The starting design is an antibody Fv set against the helices of a Streptomyces phosphopantetheine-binding protein. Its CDR-H3 lies along a largely hydrophobic stretch, with CDR-L2 alongside. None of these binders has been made or assayed, so structures and outcomes alike are predictions.

Target sequence: MEADWPEEFETLVRGYLPRLRDEDRLHPDSDLINLGLDSLNAVGLLLDLEGAFDVMVPADGLNIRTVQSPSSLWSTIDELRKA

Starting design: VH: QVQLPESGPRLVKPSETLSLTCSVSGESISDSRKGSTWIRQHPGKGLEWIGNIYSSGSTDYSPSLKTRLTISIDTSKNQFYLRLNSATAADTAVYYCARGNVFYSPRVGIIYIIDVWGQGTTVTVSS VL: DIVMTQSPLSLPVTPGEPASISCRSSQSLDQSGGIRLLDWYLQKPGQSPQLLIYLASLRLSGVPDRFSGSGSGTYFTLKISRVEAEDVGVYYCMQSLQDPFTFGQGTKVEIK

Co-folded model of the target and the binder:
Amino acid sequence: MEADWPEEFETLVRGYLPRLRDEDRLHPDSDLINLGLDSLNAVGLLLDLEGAFDVMVPADGLNIRTVQSPSSLWSTIDELRKA
Amino acid sequence: QVQLPESGPRLVKPSETLSLTCSVSGESISDSRKGSTWIRQHPGKGLEWIGNIYSSGSTDYSPSLKTRLTISIDTSKNQFYLRLNSATAADTAVYYCARGNVFYSPRVGIIYIIDVWGQGTTVTVSS
Amino acid sequence: DIVMTQSPLSLPVTPGEPASISCRSSQSLDQSGGIRLLDWYLQKPGQSPQLLIYLASLRLSGVPDRFSGSGSGTYFTLKISRVEAEDVGVYYCMQSLQDPFTFGQGTKVEIK
């Protein structure tokens, strides 16, 4: 099965999800908030992703709404790096 | 549900040392993505930042208090501390401990956001 | 030190009406990429301060959408579109651009 996002993305996202066990799969529609991501840790995740993928998230997007699911978050990052 | 109750003597005599403890529950203060902050509120006045301490033991101190101020951390007890020497009546205030979030940005450097505050403890410096 | 100046210092409001609080800094709080190192706090009567808005315009989860922050450079605004009784208290802006972190004097919002 082909991965929906790069391995580096998954490693960073998992680092912010205390309720996701190492053996659990991170699904494209997983609820990141339900897996333990909080408001301000979402800022940390977004800034880590900026560094990893050499993108700039607009300042008004540095919030929990940008980090709802892995697929929507990856789409956001992927679009920013292609712009 | 991070909680940060402050504790310590509520009455301090002039020239003595003001000492407070912040006991953190609900998360570890050894997390390098978090910081520990002291803030005080003077009677009838606004808020004054005292300083930060990080899991590394590094500190940032308010320049106006720096010569009298020590902030320390004990990660094994999940506590951090405030010592303010040579207390005067001007040190009478409500003292808060607080949790900060530490973020690194290549564009900005360090971003620090204080989001959870303790309930506060009143310290009176009086004869 | 960066001086933070709030206006007004006292703001009596009628419930259901809008409220606006300004905060001026003695130097720009702007950083690269539109990041602005200005946060807003509310201290309700008898309580410790609580974070409402971070990085000038971002609402903390759980903060009602009637609160909005805006501004850049040296001038920032907190708006409450329709004040409710639970919104009373003292509002503070704070800069974290440089040590010491500094707060505005506070704006007391109360029902008239």
């Amino acid at each position: 099965m082909e991965a929906d996002w790069p391995e580096e993305f998954e490693t960073l996202v998992r680092g912010y999800l205390p309720r996701l066990r190492d053996e659990d799969r991170l699904h494209p529609d997983s609820d990141l908030i339900n897996l333990g991501l909080d408001s301000l840790n979402a800022v940390g995740l977004l800034l880590d992703l900026e560094g990893a993928f050499d993108v700039m998230v607009p300042a008004d997007g540095l919030n929990i709404r940008t980090v709802q699911s892995p697929s929507s978050l990856w789409s956001t990052i992927d679009e920013l790096r292609k712009a | 549900q991070v909680q940060l109750p402050e504790s310590g003597p509520r009455l301090v005599k002039p020239s003595e040392t003001l000492s407070l403890t912040c006991s953190v529950s609900g998360e570890s203060i050894s997390d390098s993505r978090k910081g520990s902050t002291w803030i005080r509120q003077h009677p009838g006045k606004g808020l004054e930042w005292i300083g930060n301490i990080y899991s590394s033991g590094s500190t940032d101190y308010s320049p106006s208090l720096k010569t009298r101020l020590t902030i320390s951390i004990d990660t094994s007890k999940n506590q951090f501390y405030l010592r303010l020497n040579s207390a005067t009546a001007a040190d009478t205030a409500v003292y808060y401990c607080a949790r900060g979030n530490v973020f690194y940005s290549p564009r900005v450097g360090i971003i620090y956001i204080i989001d959870v505050w303790g309930q506060g403890t009143t310290v009176t410096v009086s004869s | 030190d960066i001086v933070m100046t709030q206006s007004p210092l006292s703001l009596p409001v009628t419930p259901g009406e809008p409220a606006s609080i300004s905060c001026r800094s003695s130097q720009s709080l702007d950083q690269s990429g539109g990041i602005r190192l200005l946060d807003w706090y509310l201290q309700k009567p008898g309580q410790s301060p609580q974070l409402l808005i971070y990085l000038a315009s971002l609402r903390l989860s759980g903060v009602p959408d009637r609160f909005s922050g805006s501004g850049s450079g040296t001038y920032f605004t907190l708006k409450i579109s329709r004040v409710e009784a639970e919104d009373v208290g003292v509002y503070y802006c704070m800069q974290s651009l440089q040590d010491p972190f500094t707060f505005g004097q506070g704006t007391k919002v109360e029902i008239k």

Heavy and light chain residues carry H: and L:, and target residues have no prefix. Numbering is sequential along each chain. H:F103 covers L40, V43, G44 and L47, with other side chains from both chains gathered around L40. At the edges, H:R107 pairs with E50, H:R33 rests on Y16 and L:S61 hydrogen-bonds to S39.

Trial 1 makes the swaps H:S105Y and L:S61E, replacing a serine against L47 and another bonded to S39. The pair is predicted to be very harmful. The tyrosine reaches E50 and the glutamate still bonds to S39, but the light chain loses its contacts with L62. The larger side chains may shift how the Fv sits.

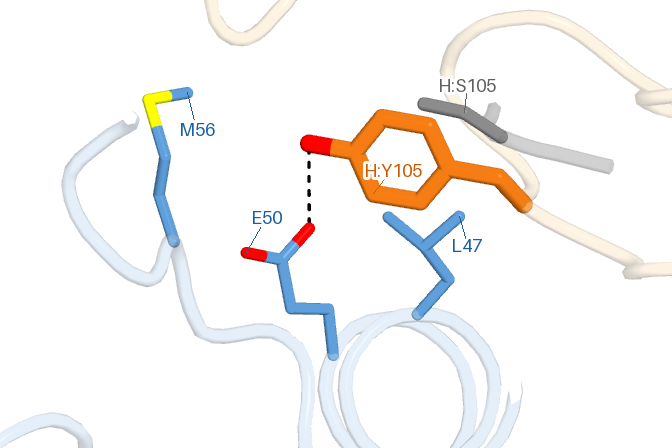
H:S105Y near L47, E50 and M56; close-ups show old side chains in gray, new ones in orange and target residues in blue. Each close-up shows one of several predicted models, with close polar atoms joined by dashes; the description keeps to bonds found in a majority of the models.

Trial 2 combines H:K34L in CDR-H1 with L:Y54I in the framework. The lysine hydrogen-bonds to N41, and the tyrosine lies against L40 and V43. By the model, this variant is more likely to bind, and it becomes the working design. The leucine makes no lasting contact and the isoleucine only grazes L40 and V43, so the contacts do not explain the gain.

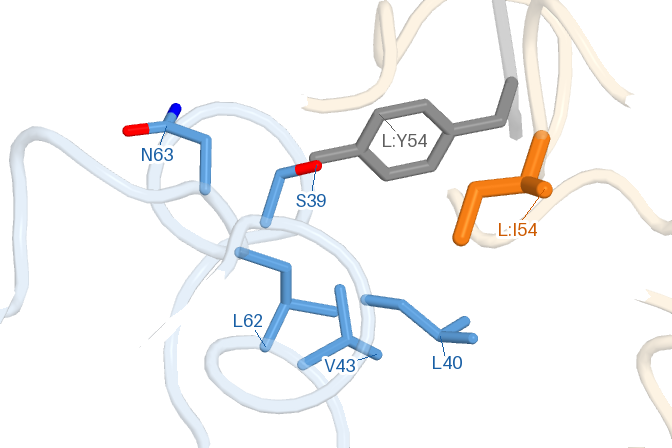
L:Y54I with S39, L40, V43, L62 and N63.

Trial 3 pairs H:F103L, at the center of the hydrophobic patch, with L:L60D, where the leucine skims S39 and L40. The swaps are predicted to be harmless, without a gain, and are not kept. H:L103 retains V43, G44 and L47 but gives up L40, which L:I54 now meets more fully, perhaps compensating.

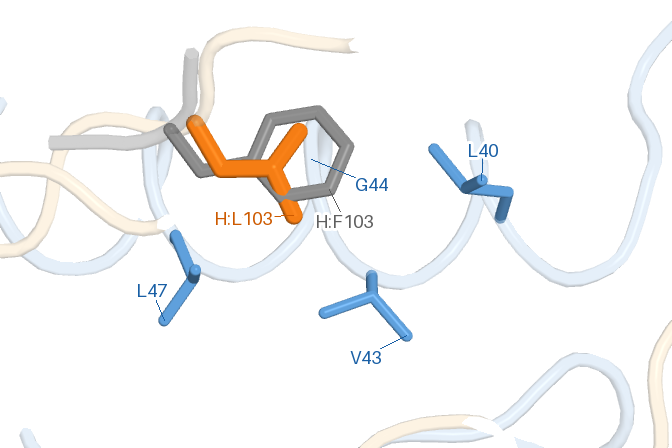
H:F103L over L40, V43, G44 and L47.

Trial 4 brings H:R107L, L:G33E, L:I54V and L:L60R. The arginine pairs with E50, lies on M56 and bonds to the V57 backbone. The light chain residues lightly touch M56 and A59, L40 and V43, and S39 and L40, respectively. The result is far less likely to bind, by the model. It has no reliable placement on the target. Losing the arginine's polar bonds may matter, but no single swap can be blamed.

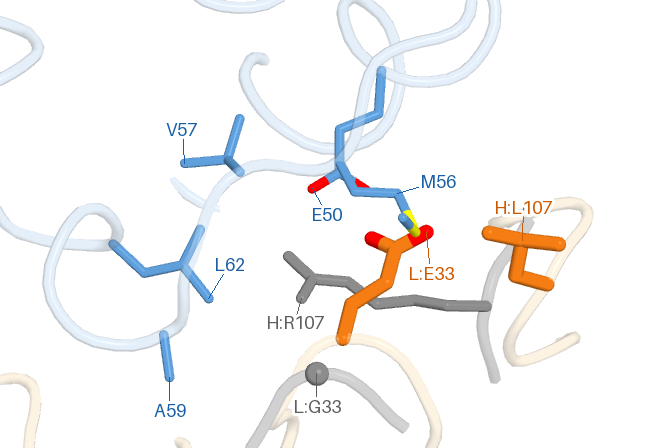
H:R107L and L:G33E with E50, M56, V57, A59 and L62.

Trial 5 makes H:Y104H, H:R107Y, L:L58V and L:L60D. H:Y104 grazes L47, H:R107 holds E50, M56 and V57, L:L58 rests on N63, and L:L60 skims S39 and L40. The set is predicted to be helpful, and all four swaps enter the working design. H:Y107 lies across E50, V55 and M56 and bonds to the V55 backbone, while the other new residues touch only lightly. A ring with a hydroxyl plausibly suits this partly polar edge, and the salt bridge appears dispensable.

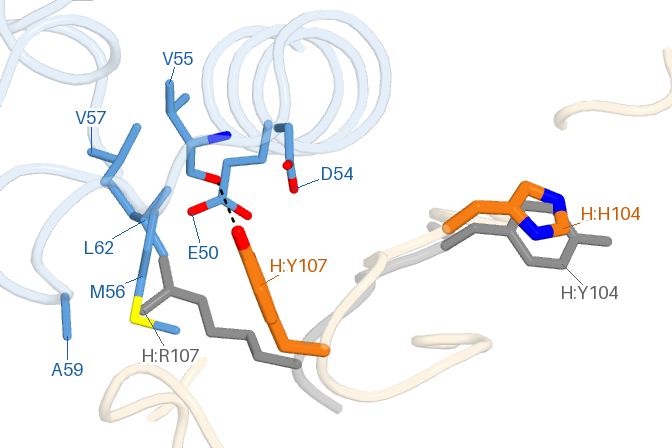
H:R107Y and H:Y104H, with target residues including E50, V55 and M56.

Trial 6 tries H:N101F and H:D115Y, both at residues touching L40. The model finds binding about as likely as before, and the working design stands. Both rings meet L40, and H:F101 also reaches N41. L:L51 gains contact with L40 as H:I113 loses it, so the added bulk may merely redistribute the packing.

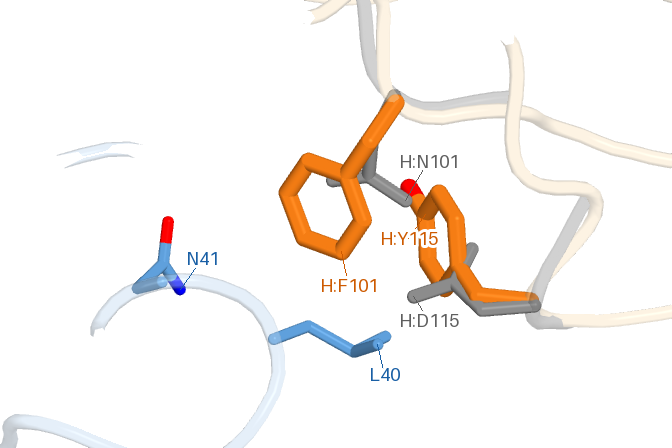
H:N101F and H:D115Y beside L40 and N41.

In trial 7, H:S105R replaces a serine brushing L47 and E50, and L:L55V shortens a leucine just reaching V43. Together they are predicted to be harmful. The arginine lies on L47 and forms a salt bridge with E50, but H:P106 and H:Y107 lose their packing there, and L:V55 falls out of contact. The new charge pair may come at its neighbors' expense.

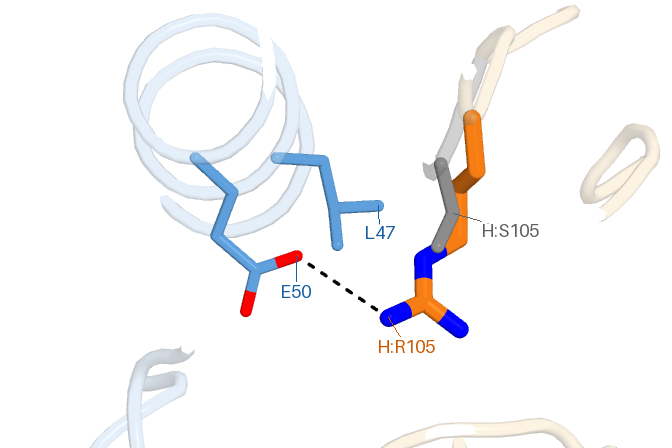
H:S105R with L47 and E50.

Trial 8 introduces H:I111D and L:I54Q, at isoleucines lightly touching L47 and the L40/V43 pair, respectively. Binding becomes much less likely, by the model. No dependable pose emerges. Charged or polar groups probably fare badly beside these hydrophobic residues, where they would shed water with little in return.

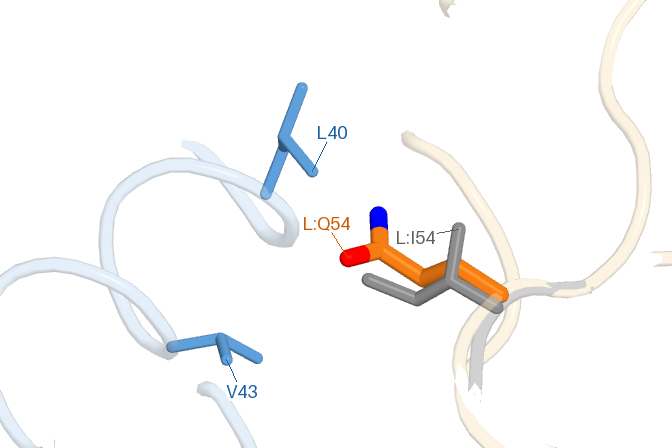
L:I54Q near L40 and V43, overlaid on the earlier pose.

Trial 9 makes H:R33S and H:I113T. The arginine bonds to the G15 backbone and rests on Y16, and the isoleucine sits against L40. These swaps are predicted to be very harmful. The model cannot place the variant with confidence. Serine is probably too short to reach G15, and threonine offers L40 less hydrophobic surface; either could matter.

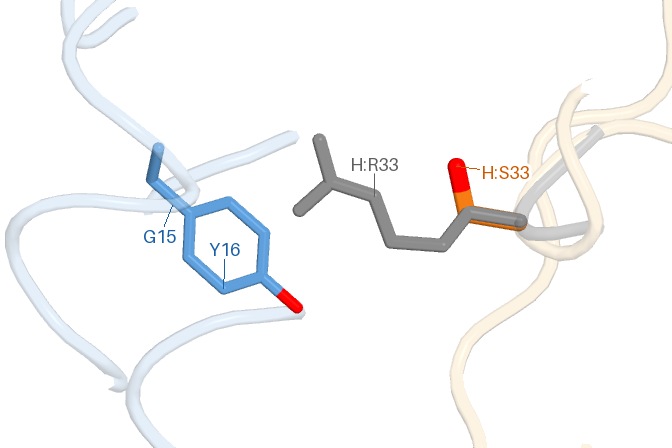
H:R33S near G15 and Y16, overlaid on the earlier pose.

Trial 10 joins H:S105H, beside L47 and E50, with L:I54V, at the fringe of L40 and V43. This variant is far less likely to bind, by the model. The histidine meets L47 and bonds to E50, and the valine touches L40, but H:Y107 loses E50 and V55, including its backbone bond. As in trial 7, a larger residue at H:105 may dislodge the tyrosine.

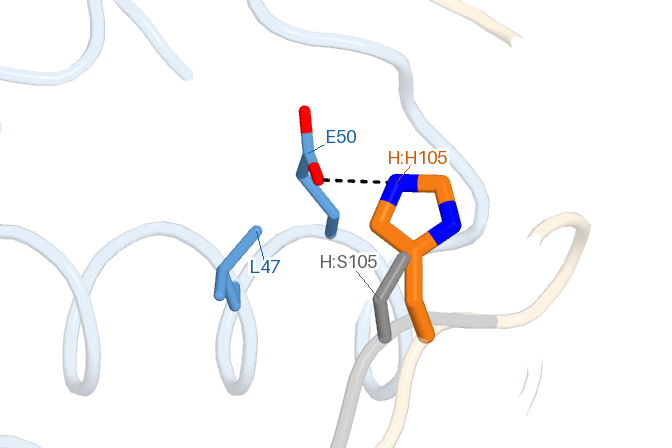
H:S105H with L47 and E50.

Trial 11 makes H:Y112F, at a residue with no lasting target contact, and H:D115H, at one touching L40. The model rates the result more likely to bind, and it becomes the working design. H:F112 stays off the target and H:H115 stays on L40. Nearby, H:N101 gains a hydrogen bond to N41, L:L51 meets L40 and H:S105 settles on L47. Removing a charge beside L40 may help, though the swaps are not tested separately.

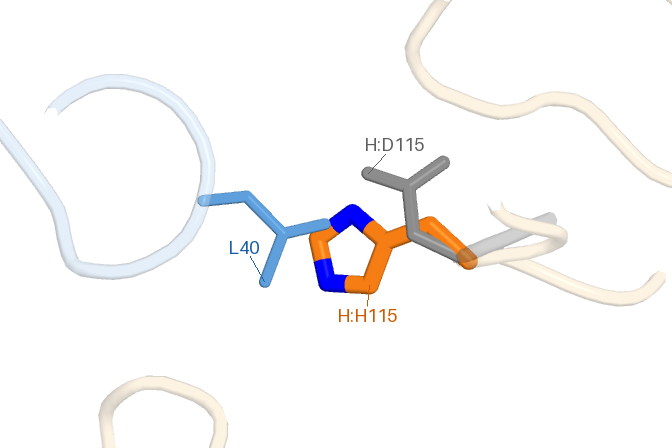
H:D115H beside L40.

Trial 12 tries L:I35W in CDR-L1 and L:V58N in CDR-L2, whose old side chains touch L62 and N63, respectively. The combination is predicted to be harmful. The tryptophan spreads over L47, P58, A59 and L62 and bonds to the V57 backbone, and the asparagine meets L62. However, the heavy chain loses its bonds to G15 and N41, suggesting that the new contacts pull it out of position.

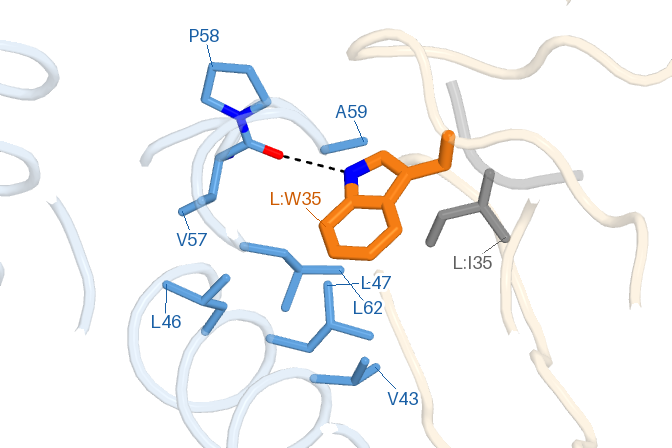
L:I35W among target residues including L47, V57, P58, A59 and L62.

Trial 13 combines H:I111V, where the isoleucine grazes L47, with H:H115Y, where the histidine touches L40. By the model, binding is less likely. Both positions keep their partners, but H:F103 loses V43, H:S105 loses L47 and L:L51 loses L40. The size changes seem to loosen the surrounding fit.

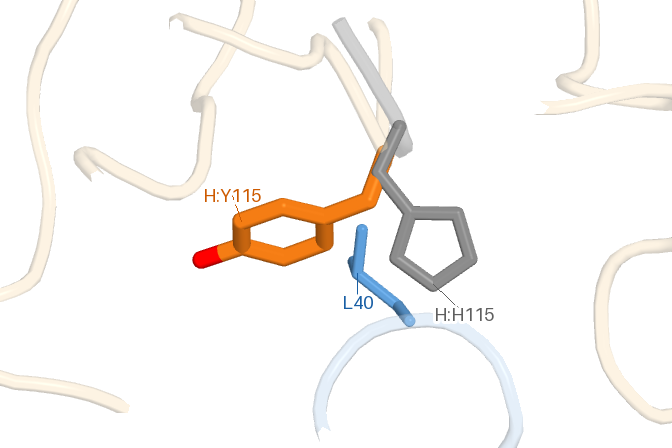
H:H115Y beside L40.

Trial 14 makes H:S105T and H:Y107P. The serine sits on L47, while the tyrosine covers E50 and M56 and bonds to the V55 backbone. The predicted effect is very harmful. Threonine keeps L47, but proline makes no lasting contact, and neighboring packing on E50, V43 and L40 disappears. Proline lacks the tyrosine's reach and may also reshape the loop.

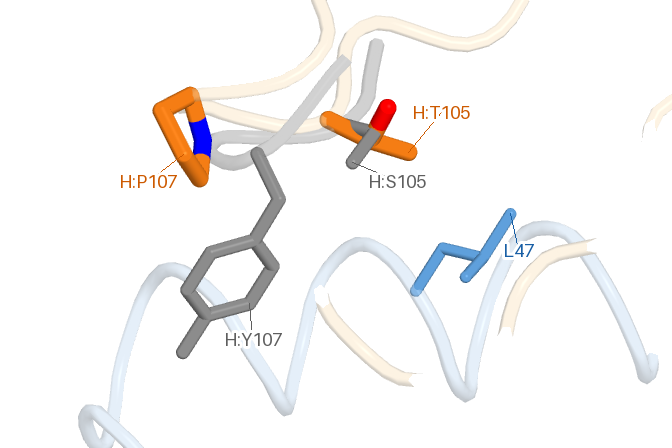
H:Y107P and H:S105T with L47, the earlier binder overlaid on the new pose.

Trial 15 pairs H:R33K, at the contact with G15 and Y16, with L:G34A, at a glycine just reaching A59. This design is less likely to bind, by the model. Lysine preserves the arginine's contacts and alanine sits more fully on A59, so the contacts leave the decline unexplained.

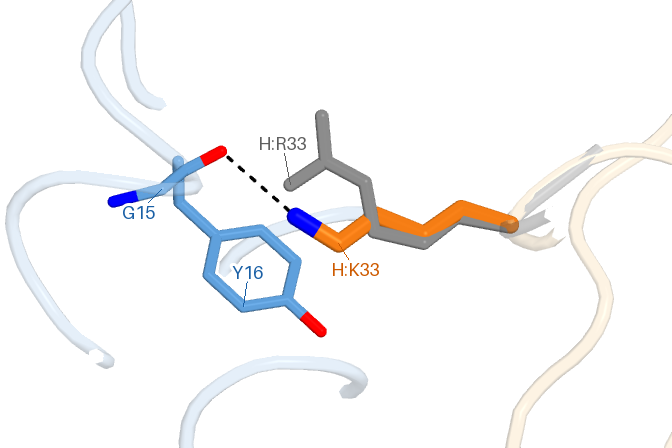
H:R33K with G15 and Y16.

Trial 16 changes CDR-H3 through H:N101S, H:S105D, H:P106I and H:Y107H. The old residues engage, in order, L40 and N41; L47; E50 and G51; and E50, V55 and M56. The set is predicted to be very harmful. The aspartate puts a negative charge near E50, the other new residues only skim the target, and H:R33 loses G15 and Y16. Repulsion and thinner packing probably both contribute.

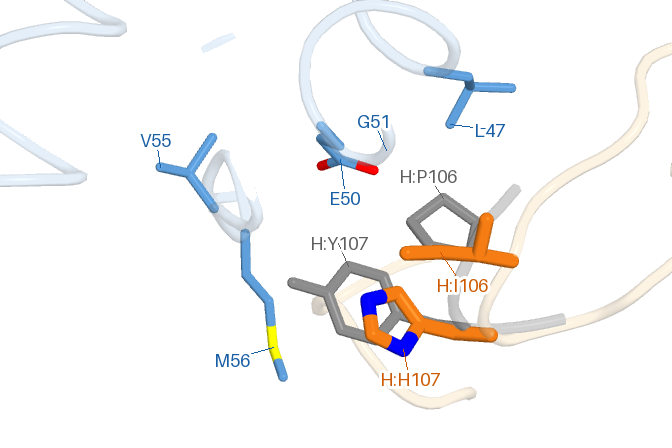
H:Y107H and H:P106I with L47, E50, G51, V55 and M56.

Trial 17 makes H:N101K, at the contact with L40 and N41, and L:S61N, at a serine bonded to the S39 backbone. The pair is predicted to be harmless but no better, and is not kept. Lysine retains both partners, and asparagine bonds to D38 and S39. These gains may be offset as L:L51 leaves L40 and L:R59 loses its backbone bond to S39.

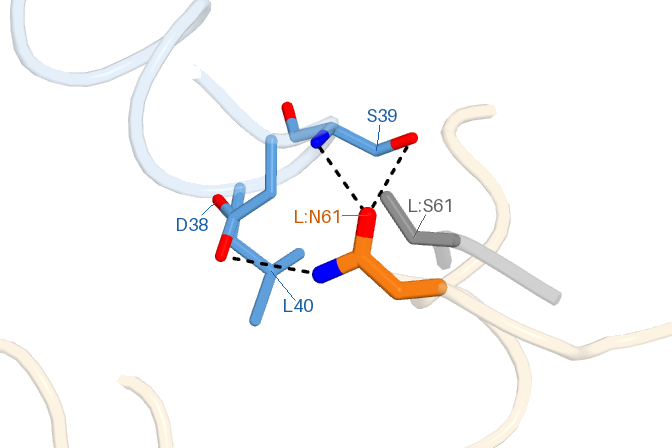
L:S61N with D38, S39 and L40.

The best design overall comes from trial 11 and carries H:K34L, H:Y104H, H:R107Y, H:Y112F, H:D115H, L:Y54I, L:L58V and L:L60D. By the model, it is far more likely to bind than the starting design, and its interface is predicted with confidence.

Final design: VH: QVQLPESGPRLVKPSETLSLTCSVSGESISDSRLGSTWIRQHPGKGLEWIGNIYSSGSTDYSPSLKTRLTISIDTSKNQFYLRLNSATAADTAVYYCARGNVFHSPYVGIIFIIHVWGQGTTVTVSS VL: DIVMTQSPLSLPVTPGEPASISCRSSQSLDQSGGIRLLDWYLQKPGQSPQLLIILASVRDSGVPDRFSGSGSGTYFTLKISRVEAEDVGVYYCMQSLQDPFTFGQGTKVEIK

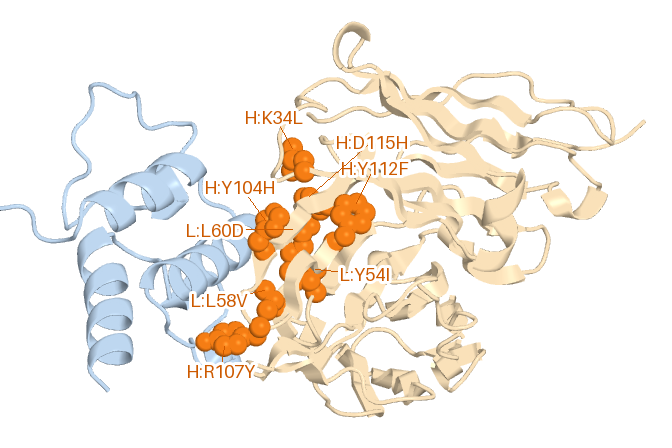
The final complex, with the target pale blue, the binder pale orange and side chains that differ from the start as orange spheres.

The predictions favor hydrophobic cover over L40, V43, G44 and L47, led by phenylalanine at H:103, though leucine appears tolerated. Around this patch they favor isoleucines at L:54, H:111 and H:113, and histidine at H:115. At the edges, the preferred set is tyrosine at H:107 for E50, M56 and the V55 backbone, proline at H:106 for E50 and G51, and arginine at H:33 for G15 and Y16. H:101 and L:61 seem more forgiving, with asparagine and serine supplying hydrogen bonds to N41 and S39.

The predictions also favor keeping serine at H:105, since every variant replacing it fares worse, although always alongside other swaps. They argue against an acid near E50, polar replacements for the isoleucines, and bulky additions that gain local contacts while displacing established ones.